# Mutating an antibody Fv against Gp65

The target is Gp65 from Burkholderiaceae.

Target sequence: MSEIACIELSSVPAPLVSCAARRVDGKSGDRVIAFNGCPVVGREVDGGEIEFSFPRTIEIRESLIDWMLYWGIPFRVMP

Starting Fv, with heavy (H:) and light (L:) chains each numbered sequentially: VH: QVQLVQSGAEVKKPGASVKVSCKAFGYTSTGLSWHWVRQAPGQGLEWVGWILSYDDFTNYAQKFQGRVTMTRDTSISTAYMELSRLRSDDTAVYYCARLLRFRTQKYIWGQGTMVTVSS VL: DIQMTQSPSSVSASVGDRVTIACRASESIYNYLNWYQQRPGKAPQLLIYASNKLPSGVPSRFSGSGSGTDFTLTINSLQPEDFATYYCQQYLPNHKTFGGGTKLEIK

The two are predicted to dock like this:
Amino acid sequence: MSEIACIELSSVPAPLVSCAARRVDGKSGDRVIAFNGCPVVGREVDGGEIEFSFPRTIEIRESLIDWMLYWGIPFRVMP
Amino acid sequence: QVQLVQSGAEVKKPGASVKVSCKAFGYTSTGLSWHWVRQAPGQGLEWVGWILSYDDFTNYAQKFQGRVTMTRDTSISTAYMELSRLRSDDTAVYYCARLLRFRTQKYIWGQGTMVTVSS
Amino acid sequence: DIQMTQSPSSVSASVGDRVTIACRASESIYNYLNWYQQRPGKAPQLLIYASNKLPSGVPSRFSGSGSGTDFTLTINSLQPEDFATYYCQQYLPNHKTFGGGTKLEIK
């Protein structure tokens, strides 16, 4: 079972938000967002939040956490 | 030591497509994204695009939108760049580079692949 | 895309000289600027990241300065191995762009 890292979009520095690439996933219909330097895509959900499925690979998971810490973005982990 | 090894030189006619591969050797499972950069003979560097290491999400420079496709096969640590509807001004060395650490902008670079497009 | 303008396009200098190279962005990139050195036939190598930070192993004679739109690379006391082409590159947005390059030639 993959864990979820969840952040508030309002906590992301404005330059990252304005420069992020956004697309709609053709299969799921999810709105996806790719931030500069972030190793995985986030999924925009209701309430102004972005969800990242934590990668199974521990090194990529650590890289995602490092990105959040680098930019000072608070996150919570959910099952 | 970590190395990126690219596929060999290609000669193509206008209108054809080319697919360049870039394989990582050594301890590189933690790379963040694969970047492609080209350099025409005697010219400067030009960023083509990137693909995330563990998602199929891509981002291309505007001038290549619609002609470039970047893919990856994580099981063999390999990234690909395919450029279609080739023109003579696509003649260039195509470099792959893998971003390992965003904070320090640490990349490892491939040796480059010469693609020549001529009639 | 953010345009990066480099000047001069070439510079001729002697060993021991101090050389400066300028780079201007078409809009603010804060401090998200790299400088690369490229020798003929080789892939580019990072000299400076975040406008003014040196990676491990880069000689201290290289320095970077600037923020916003105007940036400078300085080489103090030029050495024979420094004759190469230098590129600035912005990395603020998801799209990266390079300057046109500055070729540094021996006088």

All structures here, and all verdicts on whether a mutation strengthens, weakens or preserves binding, are computed rather than measured.

## Trial 1: H:Arg103 to Met

H:Arg103 to Met is predicted to be tolerated, and the starting design remains the running best. Both side chains rest against target Tyr70 from CDR-H3. This suggests that a long, flexible chain is enough for the contact, with or without a positive charge.

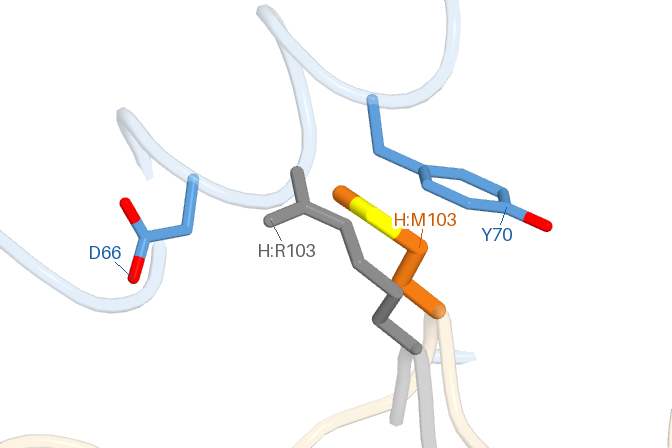
H:Arg103 to Met, with the old side chain in gray, the new one in orange, and target Asp66 and Tyr70 in blue. These views use one predicted model apiece and draw its polar contacts as dashes; the text follows the consensus of the predictions, so the two can differ.

## Trial 2: L:Asn94 to Asp

L:Asn94 to Asp scores below the running best. In CDR-L3, the asparagine hydrogen-bonds to the target backbone at Cys19, Ala34 and Asn36. With aspartate, the complex cannot be modelled reliably. A likely cause is that the carboxylate, though similar in shape to the amide, cannot donate hydrogen bonds to backbone carbonyls.

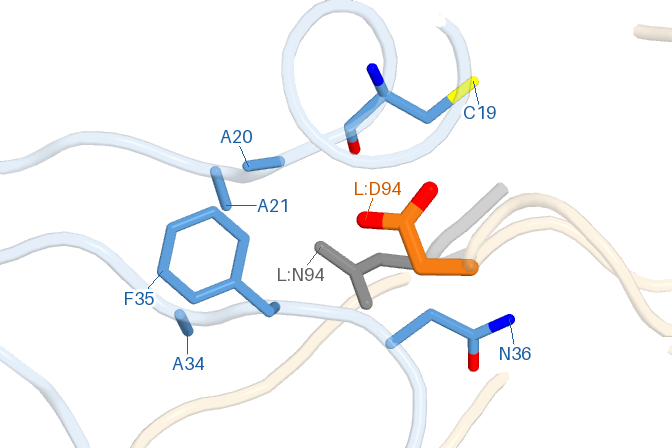
L:Asn94 to Asp, beside target Cys19, Ala34 and Asn36.

## Trial 3: L:Asn94 to Ser

Mutating L:Asn94 to Ser gives a predicted loss, so asparagine stays. No dependable binding arrangement emerges, leaving the new contacts unknown. Serine is neutral and can donate a hydrogen bond, but it is probably too short to link the stretches of target backbone that the amide reaches.

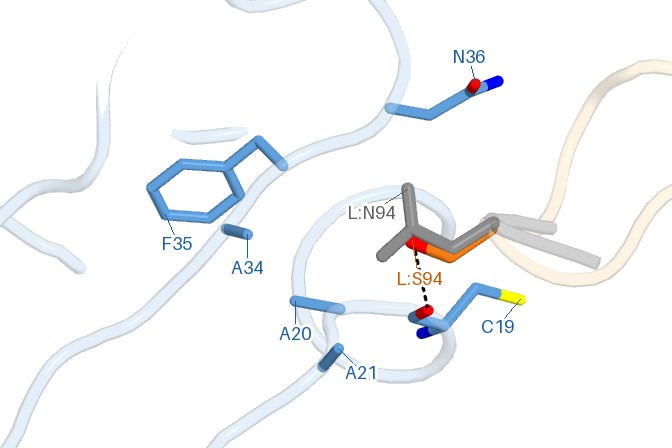
L:Asn94 to Ser, with target Cys19 through Ala21 and Ala34 through Asn36.

## Trial 4: H:Phe57 to Ala

H:Phe57 to Ala is predicted to destabilize the complex and is dropped. The CDR-H2 ring covers target Ala21, Arg23, Val32, Ala34 and Val41, a largely nonpolar patch formed mostly by strands. The alanine variant's placement is uncertain, plausibly because a methyl group cannot cover so broad a surface.

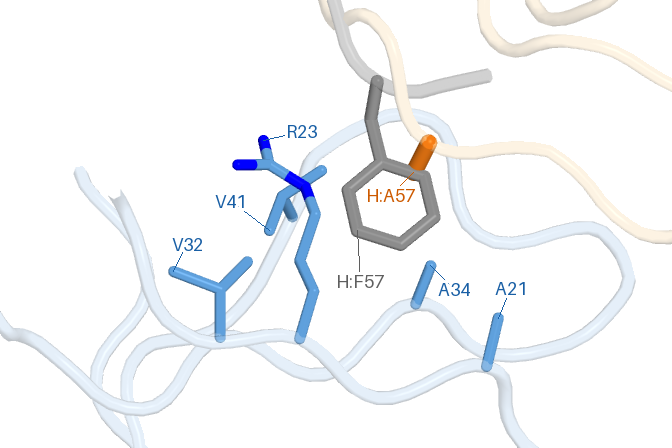
H:Phe57 to Ala, among target Ala21, Arg23, Val32, Ala34 and Val41.

## Trial 5: H:Leu32 to Ile

H:Leu32 to Ile is predicted to be advantageous and joins the running best. Leucine at this CDR-H1 position touches target Pro39; isoleucine keeps that contact and also reaches Gly37. The residues are equal in size, so branching nearer the backbone appears to suit this target loop better.

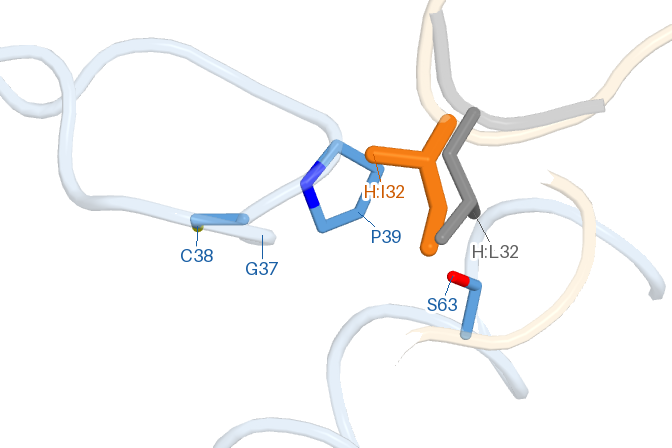
H:Leu32 to Ile, near target Gly37, Cys38 and Pro39.

## Trial 6: H:Arg101 to Lys

H:Arg101 to Lys scores about level with the running best and is not kept. Arginine in CDR-H3 forms a salt bridge with target Asp66, whereas lysine finds no consistent partner. The bridge seems to add little, as often happens when pairing charges barely repays the cost of removing their water.

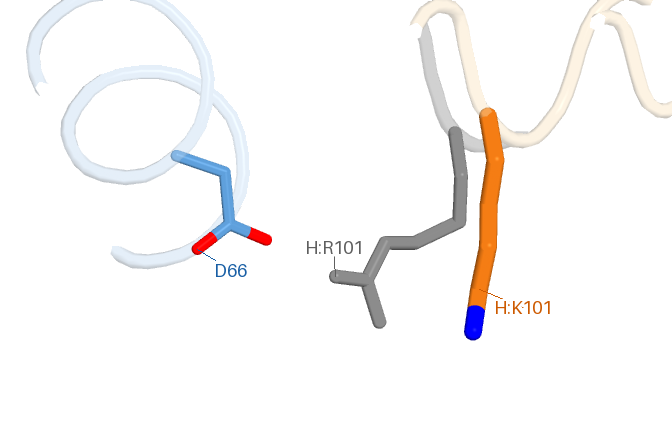
H:Arg101 to Lys, shown with target Asp66.

## Trial 7: H:Leu52 to Tyr

Changing H:Leu52 to Tyr brings a large predicted loss. Leucine in CDR-H2 lies against target Pro39 and Val40, while the tyrosine variant has no trustworthy docked structure. The site may lack room for a rigid ring or a partner for its hydroxyl. Leucine stays.

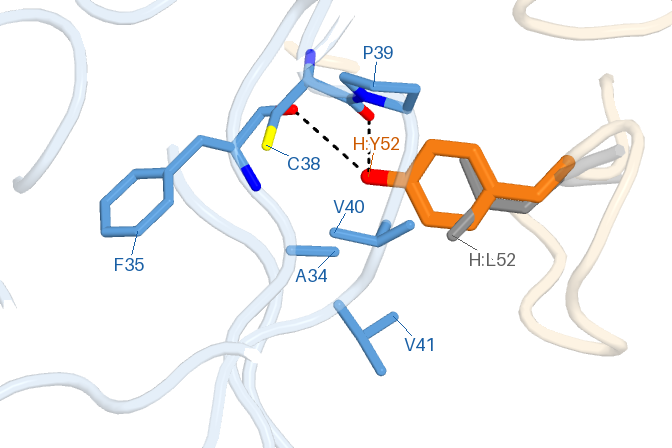
H:Leu52 to Tyr, alongside target Pro39, Val40 and Val41.

## Trial 8: H:Thr30 to Val

H:Thr30 to Val makes no clear predicted difference, and the running best keeps threonine. The CDR-H1 threonine only grazes target Glu59 and Ile60. Valine, with a methyl in place of the hydroxyl, sits more fully against both, but this extra nonpolar contact apparently counts for little.

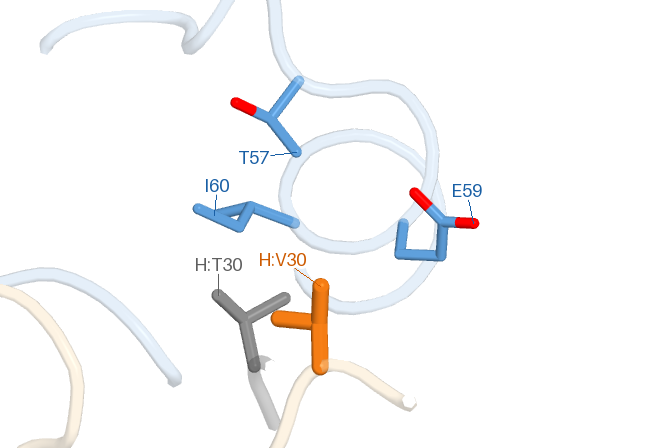
H:Thr30 to Val, near target Thr57, Glu59 and Ile60.

## Trial 9: H:Leu52 to Ile

H:Leu52 to Ile is predicted to be damaging and is set aside. Both isomers touch target Pro39 and Val40, so the contacts do not explain the loss. Together with the larger penalty for tyrosine, it suggests that this site is sensitive to side-chain shape.

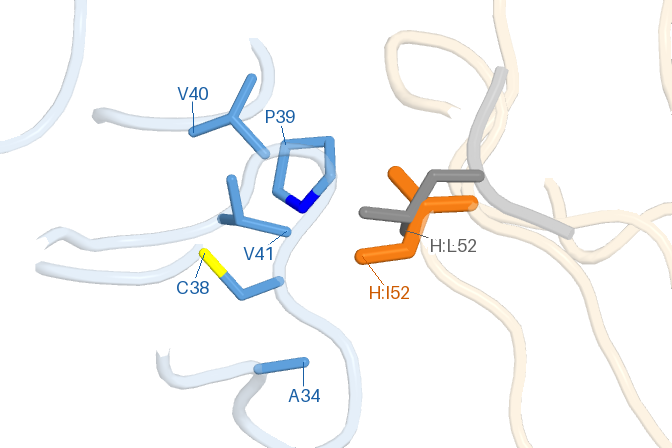
H:Leu52 to Ile, with target Cys38 through Val41.

## Trial 10: L:Asn94 to Ser

L:Asn94 to Ser, now made in the design carrying H:Ile32, scores below the running best. Serine keeps the hydrogen bond to the backbone of target Cys19 but loses those to Ala34 and Asn36, along with the packing against Asn36. H:Ile32 also parts from target Gly37. This supports the inference that asparagine's reach and donor groups both matter, and it is retained.

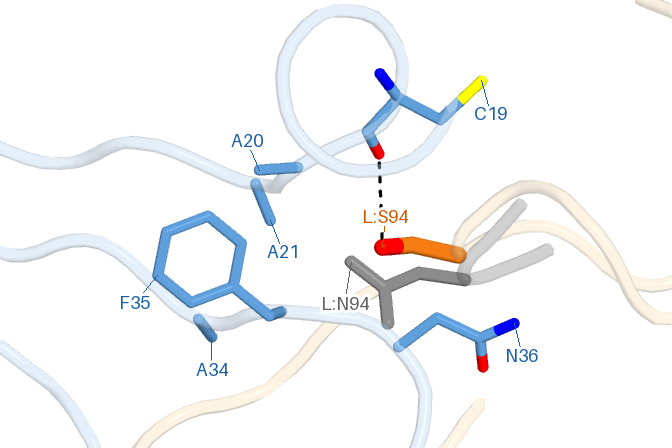
L:Asn94 to Ser, next to target Cys19, Ala34 and Asn36.

## Trial 11: H:Phe102 to Leu

H:Phe102 to Leu is predicted to destabilize the complex severely and is discarded. The CDR-H3 phenylalanine spans target loop residues Asn36 and Gly37 and helix residues Tyr70 and Trp71. With leucine, the Fv has no reliable position on the target. Hydrophobicity alone seems insufficient where a broad, flat ring can meet aromatic neighbours.

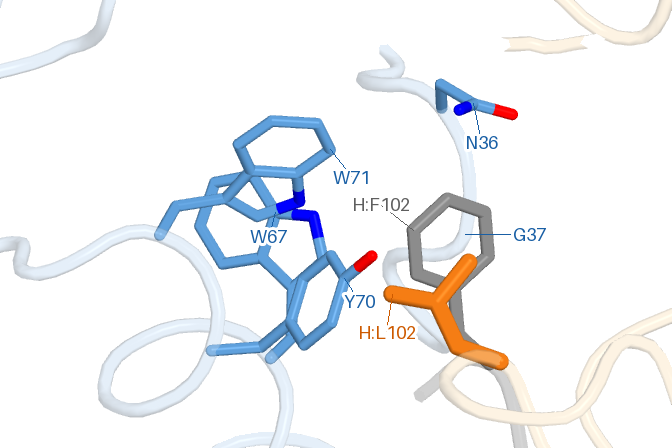
H:Phe102 to Leu, among target Asn36, Gly37, Trp67, Tyr70 and Trp71.

## Trial 12: H:Arg103 to Ile

For H:Arg103 to Ile, the result is a predicted loss, so arginine stays. Isoleucine still touches target Tyr70, but H:Phe102 loses its own contact with that ring, and H:Leu52 separates from target Val40. Since uncharged methionine was tolerated earlier, the shorter, branched shape is a likelier cause than the missing charge.

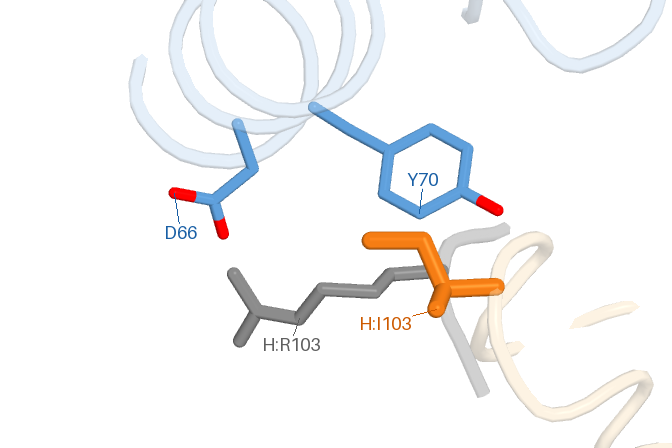
H:Arg103 to Ile, beside target Asp66 and Tyr70.

## Trial 13: L:Tyr32 to Gln

L:Tyr32 to Gln scores far above the running best and is carried forward with H:Ile32. In CDR-L1, glutamine preserves tyrosine's packing against target Trp71 and adds a hydrogen bond to Tyr70. A slim, flexible amide may reach a polar partner that the rigid ring cannot.

Elsewhere, L:Leu92 gains contact with target Pro15, while H:Ile32 loses target Gly37 and H:Leu52 loses target Pro39 and Val40. The light-chain gains appear to outweigh these losses.

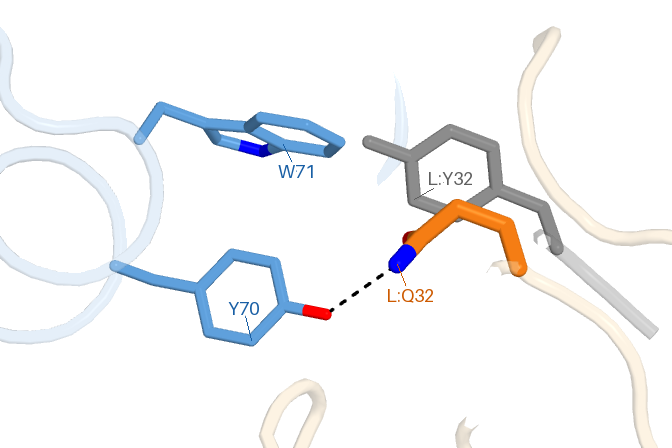
L:Tyr32 to Gln, with target Tyr70 and Trp71.

## Trial 14: H:Asp55 to Ala

The mutation H:Asp55 to Ala is predicted to be damaging and is not adopted. Aspartate in CDR-H2 leans on target Val41, which alanine hardly reaches. Reduced packing may account for the loss, though aspartate could also help hold the binder loop in shape.

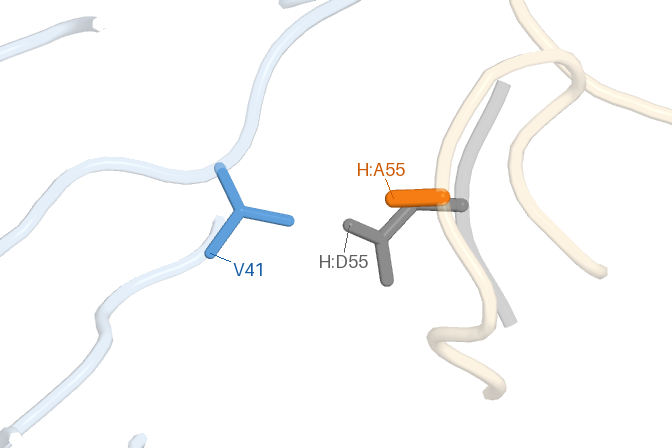
H:Asp55 to Ala, next to target Val41.

## Trial 15: L:Pro93 to Gly

L:Pro93 to Gly yields a predicted gain and enters the running best. Proline in CDR-L3 rests against target Cys19, whereas glycine only brushes Cys19 and Asn36, and H:Phe57 loses target Val32. These thinner contacts do not explain the gain. One possibility is that a freer backbone lets neighbouring L:Asn94 settle more comfortably.

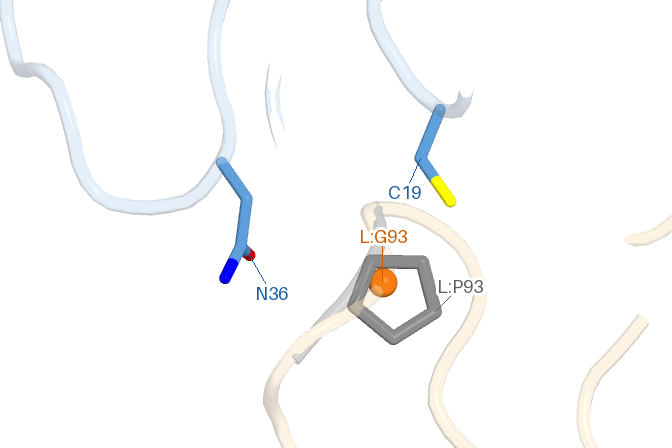
L:Pro93 to Gly, near target Cys19 and Asn36.

## Trial 16: L:Tyr30 to Leu

L:Tyr30 to Leu is predicted to be tolerated, leaving the running best unchanged. Leucine maintains the CDR-L1 contact with target Pro15 and also meets Trp71. An aromatic ring therefore seems unnecessary here, and the added contact may simply offset the smaller side chain.

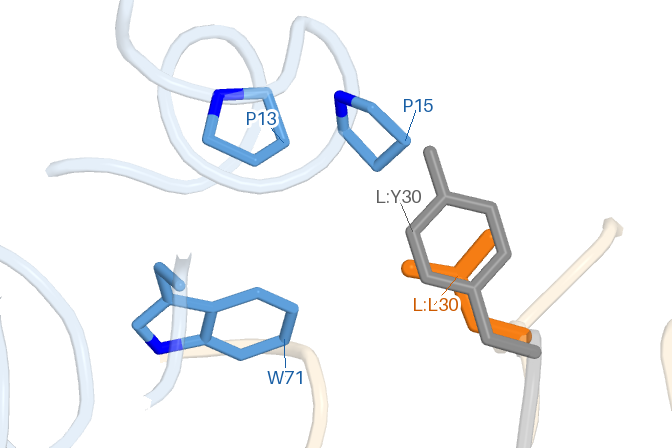
L:Tyr30 to Leu, with target Pro13, Pro15 and Trp71.

## Trial 17: H:Tyr54 to Trp

H:Tyr54 to Trp scores roughly even with the running best, so tyrosine remains. Either ring lies against target Ile60 from CDR-H2. The larger indole finds no further partner, suggesting that tyrosine already covers the useful surface.

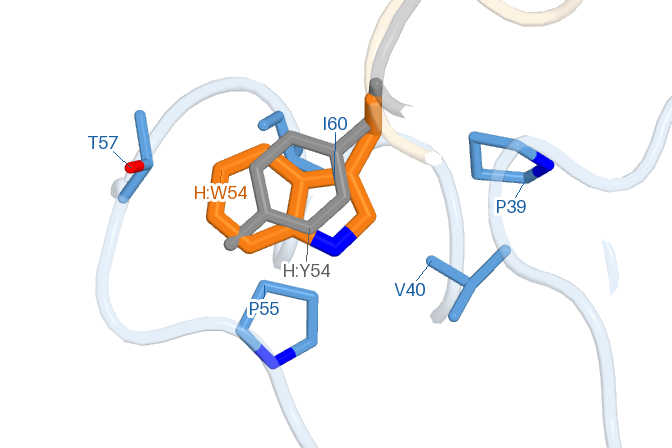
H:Tyr54 to Trp, near target Pro39, Pro55 and Ile60.

## The final design and what Gp65 wants from a binder

The best design combines H:Leu32 to Ile, L:Tyr32 to Gln and L:Pro93 to Gly. It scores far above the start, and its interface is predicted with confidence.

Final Fv: VH: QVQLVQSGAEVKKPGASVKVSCKAFGYTSTGISWHWVRQAPGQGLEWVGWILSYDDFTNYAQKFQGRVTMTRDTSISTAYMELSRLRSDDTAVYYCARLLRFRTQKYIWGQGTMVTVSS VL: DIQMTQSPSSVSASVGDRVTIACRASESIYNQLNWYQQRPGKAPQLLIYASNKLPSGVPSRFSGSGSGTDFTLTINSLQPEDFATYYCQQYLGNHKTFGGGTKLEIK

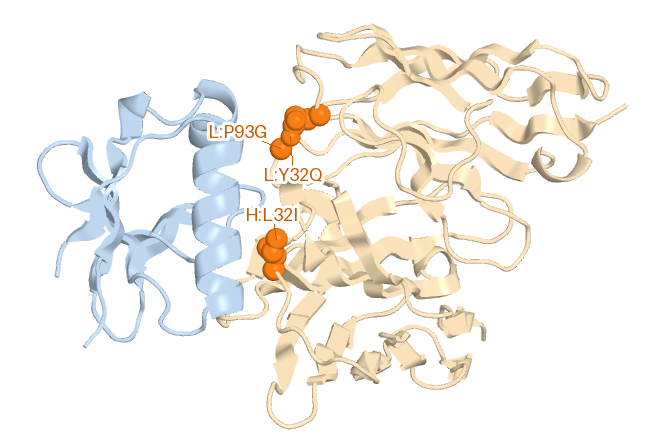
The whole final complex, with Gp65 in pale blue, the Fv in pale orange and the side chains that differ from the start as orange spheres.

The predictions favor a polar network around target Asn36. L:Asn94 bonds to the target backbone at Cys19, Ala34 and Asn36, while L:Lys96 and the backbones of L:Tyr91 and L:Leu92 also engage Asn36. Asparagine is preferred over aspartate or serine at L:94, and glycine over proline at L:93. At L:32, glutamine gives the largest predicted gain, probably helped by its hydrogen bond to target Tyr70.

They also favor aromatic anchors: H:Phe57 on the patch around target Ala21, Ala34 and Val41, and H:Phe102 against target Gly37, Trp67, Tyr70 and Trp71. Near target Pro39, aliphatic shape appears to matter, with isoleucine preferred at H:32 and leucine at H:52. Beside target Tyr70, H:103 seems to need a long, flexible chain such as arginine or methionine.

By these predictions, the changes to avoid are shrinking either phenylalanine anchor, removing the L:Asn94 amide, reshaping H:Leu52, trimming H:Asp55 to alanine and placing isoleucine at H:103. The substitutions tried at H:30, H:54, H:101 and L:30 are predicted to be neutral, so a contact gained or a salt bridge lost does not by itself make a design better or worse.